Substitutions in a minibinder designed against a Novosphingobium colocasiae monooxygenase

Target, an antibiotic biosynthesis monooxygenase or possibly one domain of it: MIVVAGQFRFPAENLELARAAMAAVIAGSRAEEGCLRYAFSQDVQDPCVFHVSEVWTDRPAFDAHMTQPHFADWRASAGSLGLHDRDATIYEAEAVQTL

Starting binder, 90 residues: MSRPRREALAAAKEAIRAMSRVNRRRASPKTLKLIEIIFRSQLRNLGISEDDIEELWERFKGALGEPPDEQDRLVEELLRRIERIARALR

A model of the two together, with the target as the first chain:
Amino acid sequence: MIVVAGQFRFPAENLELARAAMAAVIAGSRAEEGCLRYAFSQDVQDPCVFHVSEVWTDRPAFDAHMTQPHFADWRASAGSLGLHDRDATIYEAEAVQTL
Amino acid sequence: MSRPRREALAAAKEAIRAMSRVNRRRASPKTLKLIEIIFRSQLRNLGISEDDIEELWERFKGALGEPPDEQDRLVEELLRRIERIARALR
């Protein structure tokens, strides 16, 4: 499995449009074959911070995600909305236990 | 309609309503361009054709130019049209 974990920020003045942009890429990504999890979560202590959680069945599924039109739209809108301090890591992993 | 499509439709509706409110507060060419990108992406996620997306965008843009009460009415009409189109897809 491929796991993505990390965070990024948006300027406070752009949060409403950023939420709409995030909703679009989440909806598109969750419809992809091989997407097991796709979520952006707002930090409870800093509303400008969003945590990233993605799980993909394999590397080909993740690579295909990177070529989708909804991902290209996300990159364009996120850049214009001032996404910054992106810190995300891609892991190759297997589940140890499901709780 | 599948669960992912129902979720995408709900997200699109909320996003479109939010974008109309943002434009009412902060109208500018930059804001409108961002709204366009997000609007078109939401509709692509629903599987709506590029021709229909263009028509729906022109309707939304037209609604954004109206006074607030007329804008709200036109936005809700647009959302009903989007839902009808999305539910007709396979």
């Amino acid at each position: 499995m491929i796991v993505v974990a990390g965070q990024f920020r948006f300027p406070a003045e752009n949060l409403e449009l950023a939420r709409a942009a995030m909703a679009a890429v989440i909806a598109g990504s969750r419809a992809e074959e091989g997407c097991l999890r796709y979520a952006f979560s707002q930090d409870v202590q800093d509303p400008c911070v969003f945590h990233v959680s993605e799980v993909w069945t394999d590397r080909p599924a993740f690579d295909a995600h990177m070529t989708q039109p909804h991902f290209a739209d996300w990159r364009a809108s996120a850049g214009s909305l001032g996404l910054h301090d992106r810190d995300a890591t891609i892991y190759e992993a297997e589940a140890v236990q499901t709780l | 309609m599948s669960r992912p499509r129902r979720e995408a439709l709900a997200a699109a509706k909320e996003a479109i309503r939010a974008m109309s409110r943002v434009n009412r507060r902060r109208a500018s060419p930059k804001t409108l361009k961002l709204i366009e990108i997000i609007f078109r992406s939401q509709l692509r996620n629903l599987g709506i054709s590029e021709d229909d997306i263009e028509e729906l965008w022109e309707r939304f843009k037209g609604a954004l130019g109206e006074p607030p009460d007329e804008q709200d009415r036109l936005v809700e009409e647009l959302l009903r049209r989007i839902e009808r189109i999305a539910r007709a897809l396979r």

The site is a helical surface of the target. Leu17, Ala20, Ala21, Ala24 and Leu81 offer nonpolar contacts, while Glu13, Glu16 and Asp73 bring negative charge. The binder meets it with helices 1 and 2 and the loop between them. All structures here are computed, as is every judgment that binding rises, falls or holds; none is measured.

Each round modifies the parent, meaning the best design so far. Substituted residues are always the binder's, and the partners they contact are the target's.

Round 1. Valine goes in place of Ala11, which grazes target Ala23 from helix 1, and asparagine in place of Ser41, which hydrogen-bonds to target Asp73 from helix 2. In predicted binding, the pair makes the binder inferior to the parent. Val11 rests against Ala23 and Ala24, while Asn41 touches Asp73 without bonding to it. The lost bond may outweigh the added nonpolar contact.

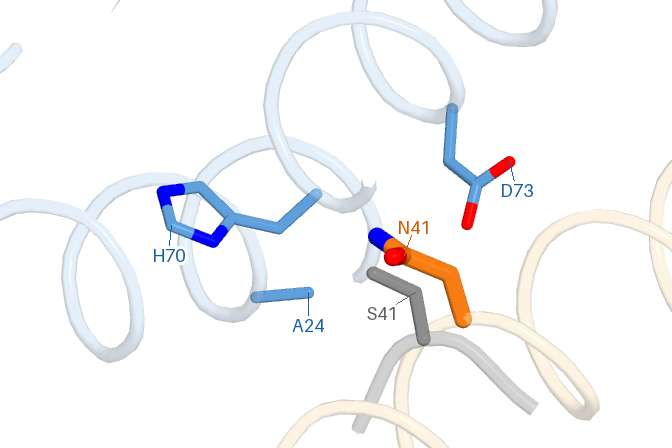
Asparagine in place of Ser41 near target Ala24, His70 and Asp73, with the old side chain gray, the new one orange and target residues blue. These views use one predicted model apiece and draw its polar contacts as dashes; only those that persist from model to model count as bonds in the text.

Round 2. Leucine replaces Asn23, which has no lasting partner, and asparagine replaces loop residue Arg26, which hydrogen-bonds to target Asn14 and the Glu13 backbone. The variant's modelled grip neither tightens nor loosens appreciably, and the parent stays. Neither new residue engages the target. The loop's bonds may be dispensable, or offset by new contacts such as that of binder Ile35 with target Leu17.

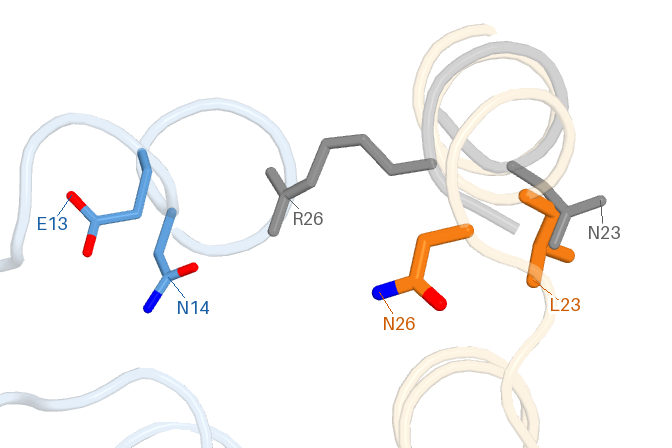
Asparagine in place of Arg26 and leucine in place of Asn23, with target Glu13 and Asn14.

Round 3. Lysine alone goes in place of Ser41, the hydrogen-bond partner of target Asp73. So edited, the binder is expected to bind far less strongly. No reliable arrangement of the complex emerges. Although lysine's charge complements aspartate, its long side chain probably cannot fit where serine does.

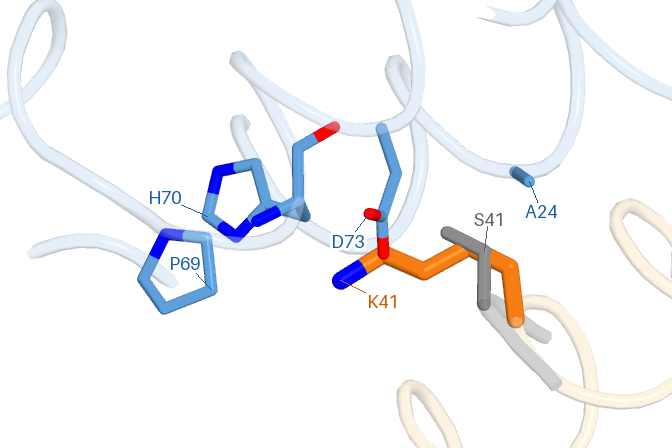
Lysine in place of Ser41, with target Ala24, Pro69, His70 and Asp73.

Round 4. Glutamine replaces Arg24, which makes no persistent contact, and isoleucine replaces Leu34, which lies against target Leu17, Ser80 and Leu81. Together they make the binder superior in predicted binding, and this variant becomes the parent. Gln24 stays free of the target. Ile34 keeps Ser80 and Leu81 but leaves Leu17, while binder Met19 settles onto Leu17 and Ala20. This repacking may explain the gain, though neither substitution can be credited separately.

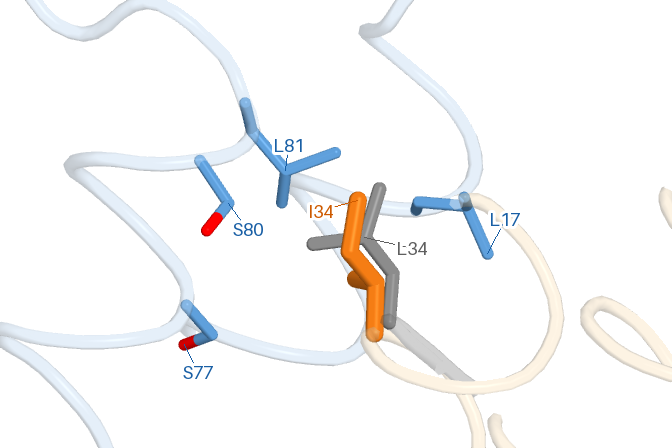
Isoleucine in place of Leu34, with target Leu17, Ser77, Ser80 and Leu81.

Round 5. Tyrosine goes in place of Met19, now covering target Leu17 and Ala20, and aspartate in place of Ser41, bonded to target Asp73. The computed grip loosens greatly. Tyr19 keeps methionine's partners, but Asp41 brings its negative charge close to Asp73, and binder Gln42 loses its hydrogen bond to the Ala20 backbone. Repulsion between the carboxylates is a likely contributor.

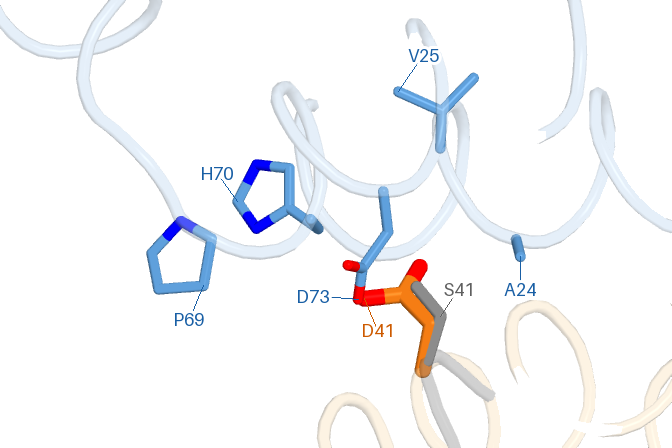
Aspartate in place of Ser41, with target Ala24, His70 and Asp73.

Round 6. Glutamine replaces Ile38, which sits on target Ala20 and Ala21, and histidine replaces Arg44, which forms a salt bridge with target Asp73. With these changes the binder is predicted to bind much less strongly. Gln38 leaves the alanines for Leu81 and a hydrogen bond to Ser77, and His44 holds Asp73 by a hydrogen bond only. These bonds seem poor compensation for nonpolar burial and a charge pair.

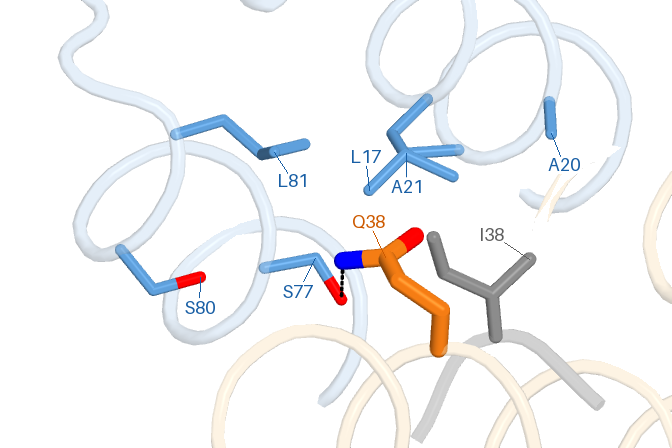
Glutamine in place of Ile38, with target Ala20, Ala21, Ser77 and Leu81.

Round 7. Phenylalanine goes in place of both Arg25, salt-bridged to target Glu16, and Ile37, which leans on target Asp73. The modelled binding is far inferior to the parent's. Phe25 finds no stable partner, while Phe37 spreads across Asp73, Ala76 and Ser77, and binder Met19 slips off Leu17. The missing salt bridge, the bulk at position 37 or both may be responsible.

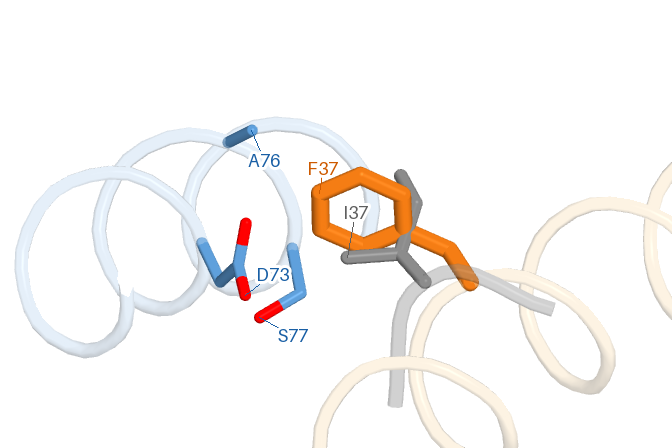
Phenylalanine in place of Ile37, with target Asp73, Ala76 and Ser77.

Round 8. Arginine replaces Met19, over target Leu17 and Ala20, and asparagine replaces Ser41, beside target Asp73. The predicted grip loosens sharply, and the binder cannot be placed with confidence. Asn41 still allowed a defined complex in round 1, on a different parent, so a charge on the nonpolar patch plausibly adds to the damage.

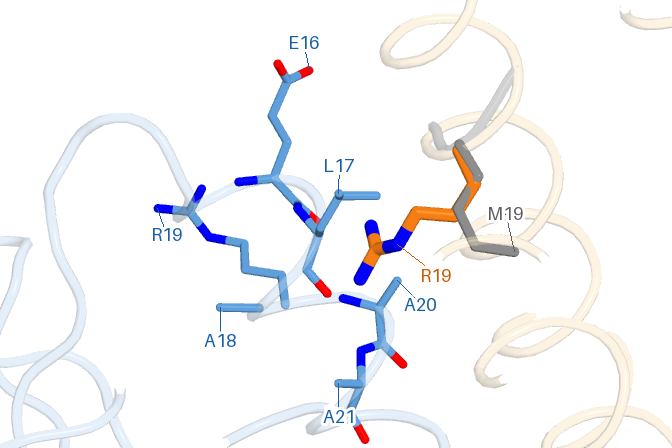
Arginine in place of Met19, with the variant laid onto the parent's pose, near target Glu16, Leu17 and Ala20.

Round 9. Asparagine goes in place of Ile35, at the fringe of target Leu17, and threonine in place of Ser41, bonded to target Asp73. This binder is expected to bind far less strongly. Asn35 remains marginal. Thr41 keeps the hydrogen bond and adds contact with Ala24 and His70, but binder Met19 loses both its partners. Threonine's extra methyl group may shift the helices, or the loss of nonpolar Ile35 may unsettle them.

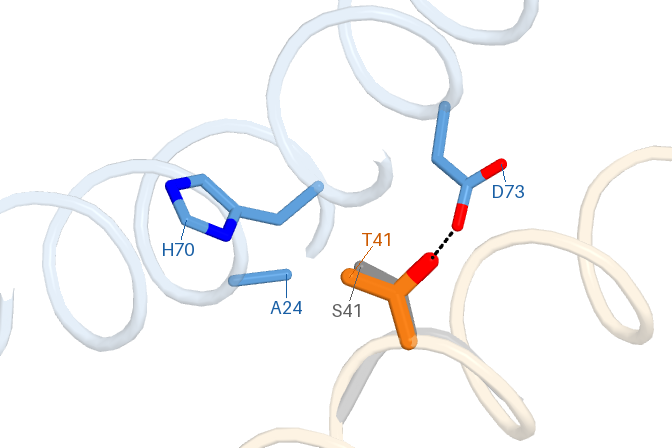
Threonine in place of Ser41, with target Ala24, His70 and Asp73.

Round 10. Lysine replaces Met19, which covers target Leu17 and Ala20, and tyrosine replaces Ile37, which touches target Asp73. The pair leaves predicted binding far inferior, with no dependable model of the complex. The result echoes both the charge at position 19 in round 8 and the ring at position 37 in round 7, without separating their effects.

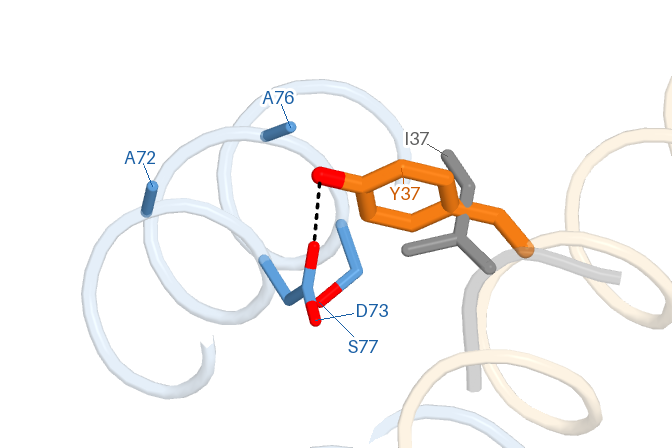
Tyrosine in place of Ile37, with target Ala72, Asp73, Ala76 and Ser77.

Round 11. Serine goes in place of Lys30, which brushes target Ser80, and tyrosine in place of Asn45, which touches target Ala27 and hydrogen-bonds to the Ala24 backbone. The computed grip loosens greatly. Ser30 has no partner, and Tyr45 bonds instead to the Ala27 backbone, extending over Gly28 and Ala31. Binder Met19 loses Ala20, suggesting that the ring's wider reach disturbs the fit elsewhere.

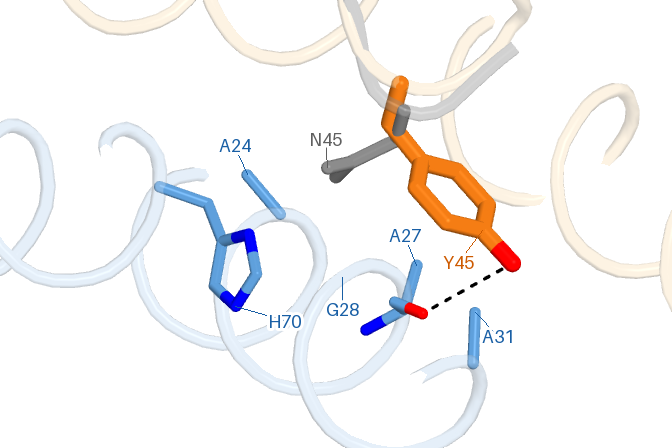
Tyrosine in place of Asn45, with target Ala24, Ala27, Gly28 and Ala31.

Round 12. Leucine replaces Pro4, which lies at the start of helix 1 without a regular partner. The binder is predicted to bind more strongly, and the variant becomes the parent. Leu4 reaches target Arg30, probably lying along the nonpolar part of its side chain and extending the interface at its edge.

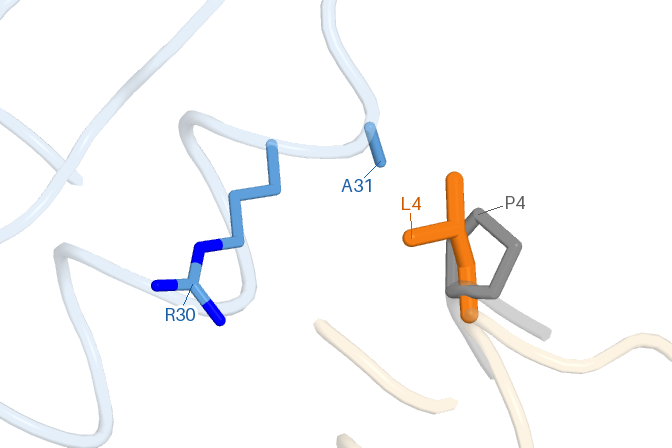
Leucine in place of Pro4, with target Arg30 and Ala31.

Round 13. Aspartate goes in place of Lys33, a helix 2 residue with no sustained target contact. Predicted binding is about on par with that of the parent, which is retained. Asp33 also stays clear of the target, presumably why the charge reversal matters little.

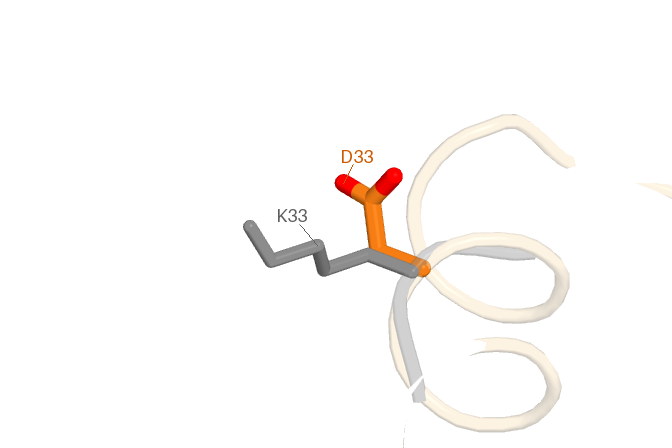
Aspartate in place of Lys33, with no target residue close enough to draw.

Round 14. Leucine replaces Ala15, which faces target Ala20 from helix 1. The modelled grip loosens greatly. Leu15 touches both Ala20 and Ala23, but binder Leu4 loses Arg30 and binder Gln42 loses its bond to the Ala20 backbone. The larger side chain seems to wedge the surfaces apart.

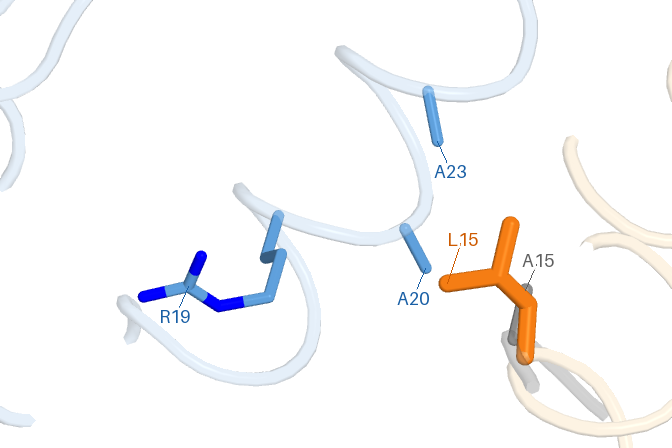
Leucine in place of Ala15, with target Arg19, Ala20 and Ala23.

Round 15. Alanine goes in place of Ile38, seated on target Ala20 and Ala21. The binder is expected to bind far less strongly. Ala38 only skims Ser77, and binder Leu4 and Met19 lose their contacts as well. Taken with round 6, this suggests that the alanine patch needs a substantial nonpolar side chain to fill the space above it.

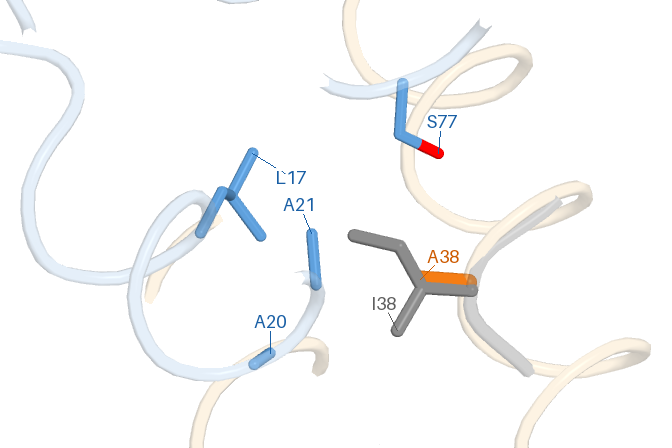
Alanine in place of Ile38, with target Leu17, Ala20, Ala21 and Ser77.

Round 16. Serine replaces Ala15, against target Ala20, and histidine replaces Gln42, which touches target Ala24 and hydrogen-bonds to the Ala20 backbone. The pair makes predicted binding superior, and this variant becomes the parent. Ser15 stays on Ala20, His42 keeps glutamine's interactions while adding Ala23, and binder Ile38 gains Ser77. A flat ring beside a still-small residue may suit these alanines, though the individual contributions are unknown.

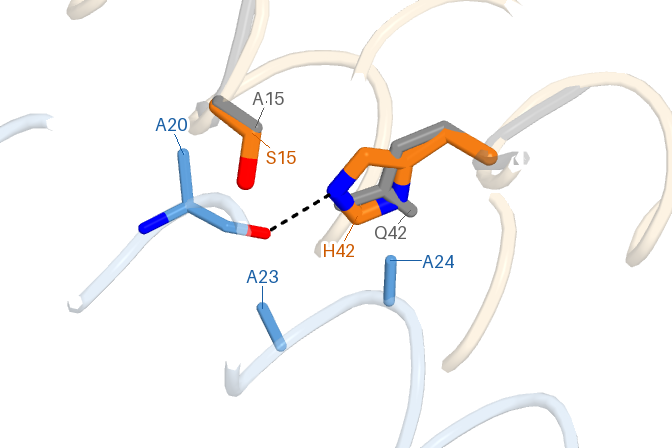
Histidine in place of Gln42 and serine in place of Ala15, with target Ala20, Ala23 and Ala24.

Round 17. Lysine goes in place of Glu7, in faint contact with target Arg30, and leucine in place of Ile34, against target Ser80 and Leu81. The computed grip is essentially unchanged, so the parent stays. Lys7 has no partner, and Leu34 adds Leu17 and Ser77 while binder Ile38 loses Ser77. Either isomer seems acceptable here, which cautions against crediting Ile34 alone for round 4.

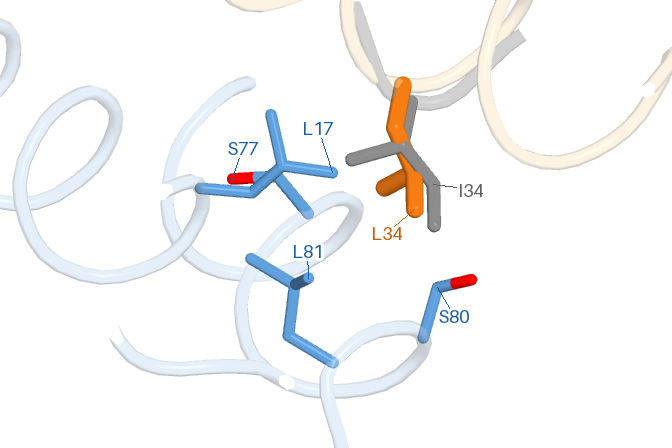
Leucine in place of Ile34, with target Leu17, Ser77, Ser80 and Leu81.

Round 18. Valine replaces His42 and threonine replaces Asn45, residues that hydrogen-bond to the target backbone at Ala20 and Ala24, respectively. So edited, the binder is predicted to bind less strongly. Val42 hardly reaches those alanines, and Thr45 touches Gly28 instead. Both backbone bonds disappear, a likely cause of the decline.

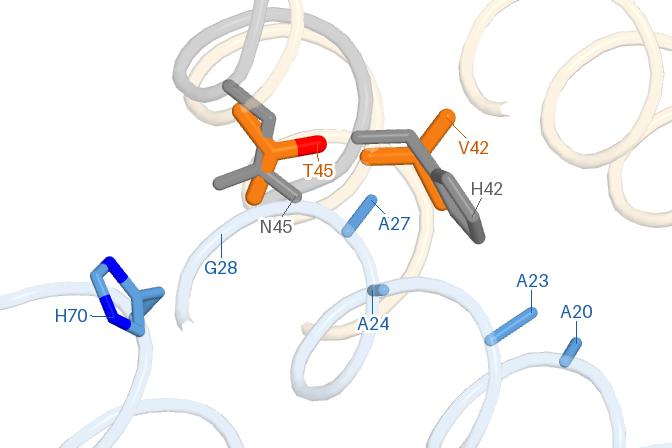
Threonine in place of Asn45 and valine in place of His42, with target Ala20, Ala23, Ala24 and Gly28.

The best design is that of round 16, carrying Leu4, Ser15, Gln24, Ile34 and His42. Its interface is modelled with confidence, and its predicted binding is far better than the starting binder's.

Final binder: MSRLRREALAAAKESIRAMSRVNQRRASPKTLKIIEIIFRSHLRNLGISEDDIEELWERFKGALGEPPDEQDRLVEELLRRIERIARALR

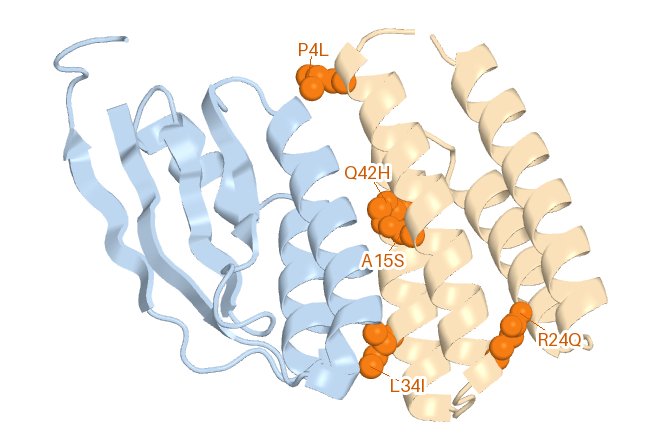
The final complex, with the target pale blue, the binder pale orange and side chains that differ from the start as orange spheres.

The predictions favor nonpolar cover for the target's Leu17, Ala20, Ala21 and Leu81, supplied by binder Met19, Val22, Ile35, Ile38 and either isoleucine or leucine at 34, with Leu4 reaching target Arg30 at the edge. They favor small side chains where the fit appears close: alanine or serine at binder position 15, and serine at 41 to bond with target Asp73. The preferred designs also keep binder Arg25 and Arg44 paired with target Glu16 and Asp73, and hydrogen-bond donors at 42 and 45, histidine and asparagine, that reach the target backbone.

The predictions disfavor shrinking binder Ile38, placing leucine at 15 or enlarging Ser41. On the weaker evidence of paired substitutions, they also disfavor charge at 19, a carboxylate at 41, a polar residue at 38 and large aromatic rings at 37 or 45. Added contact at one position appears to help only when the rest of the interface stays seated.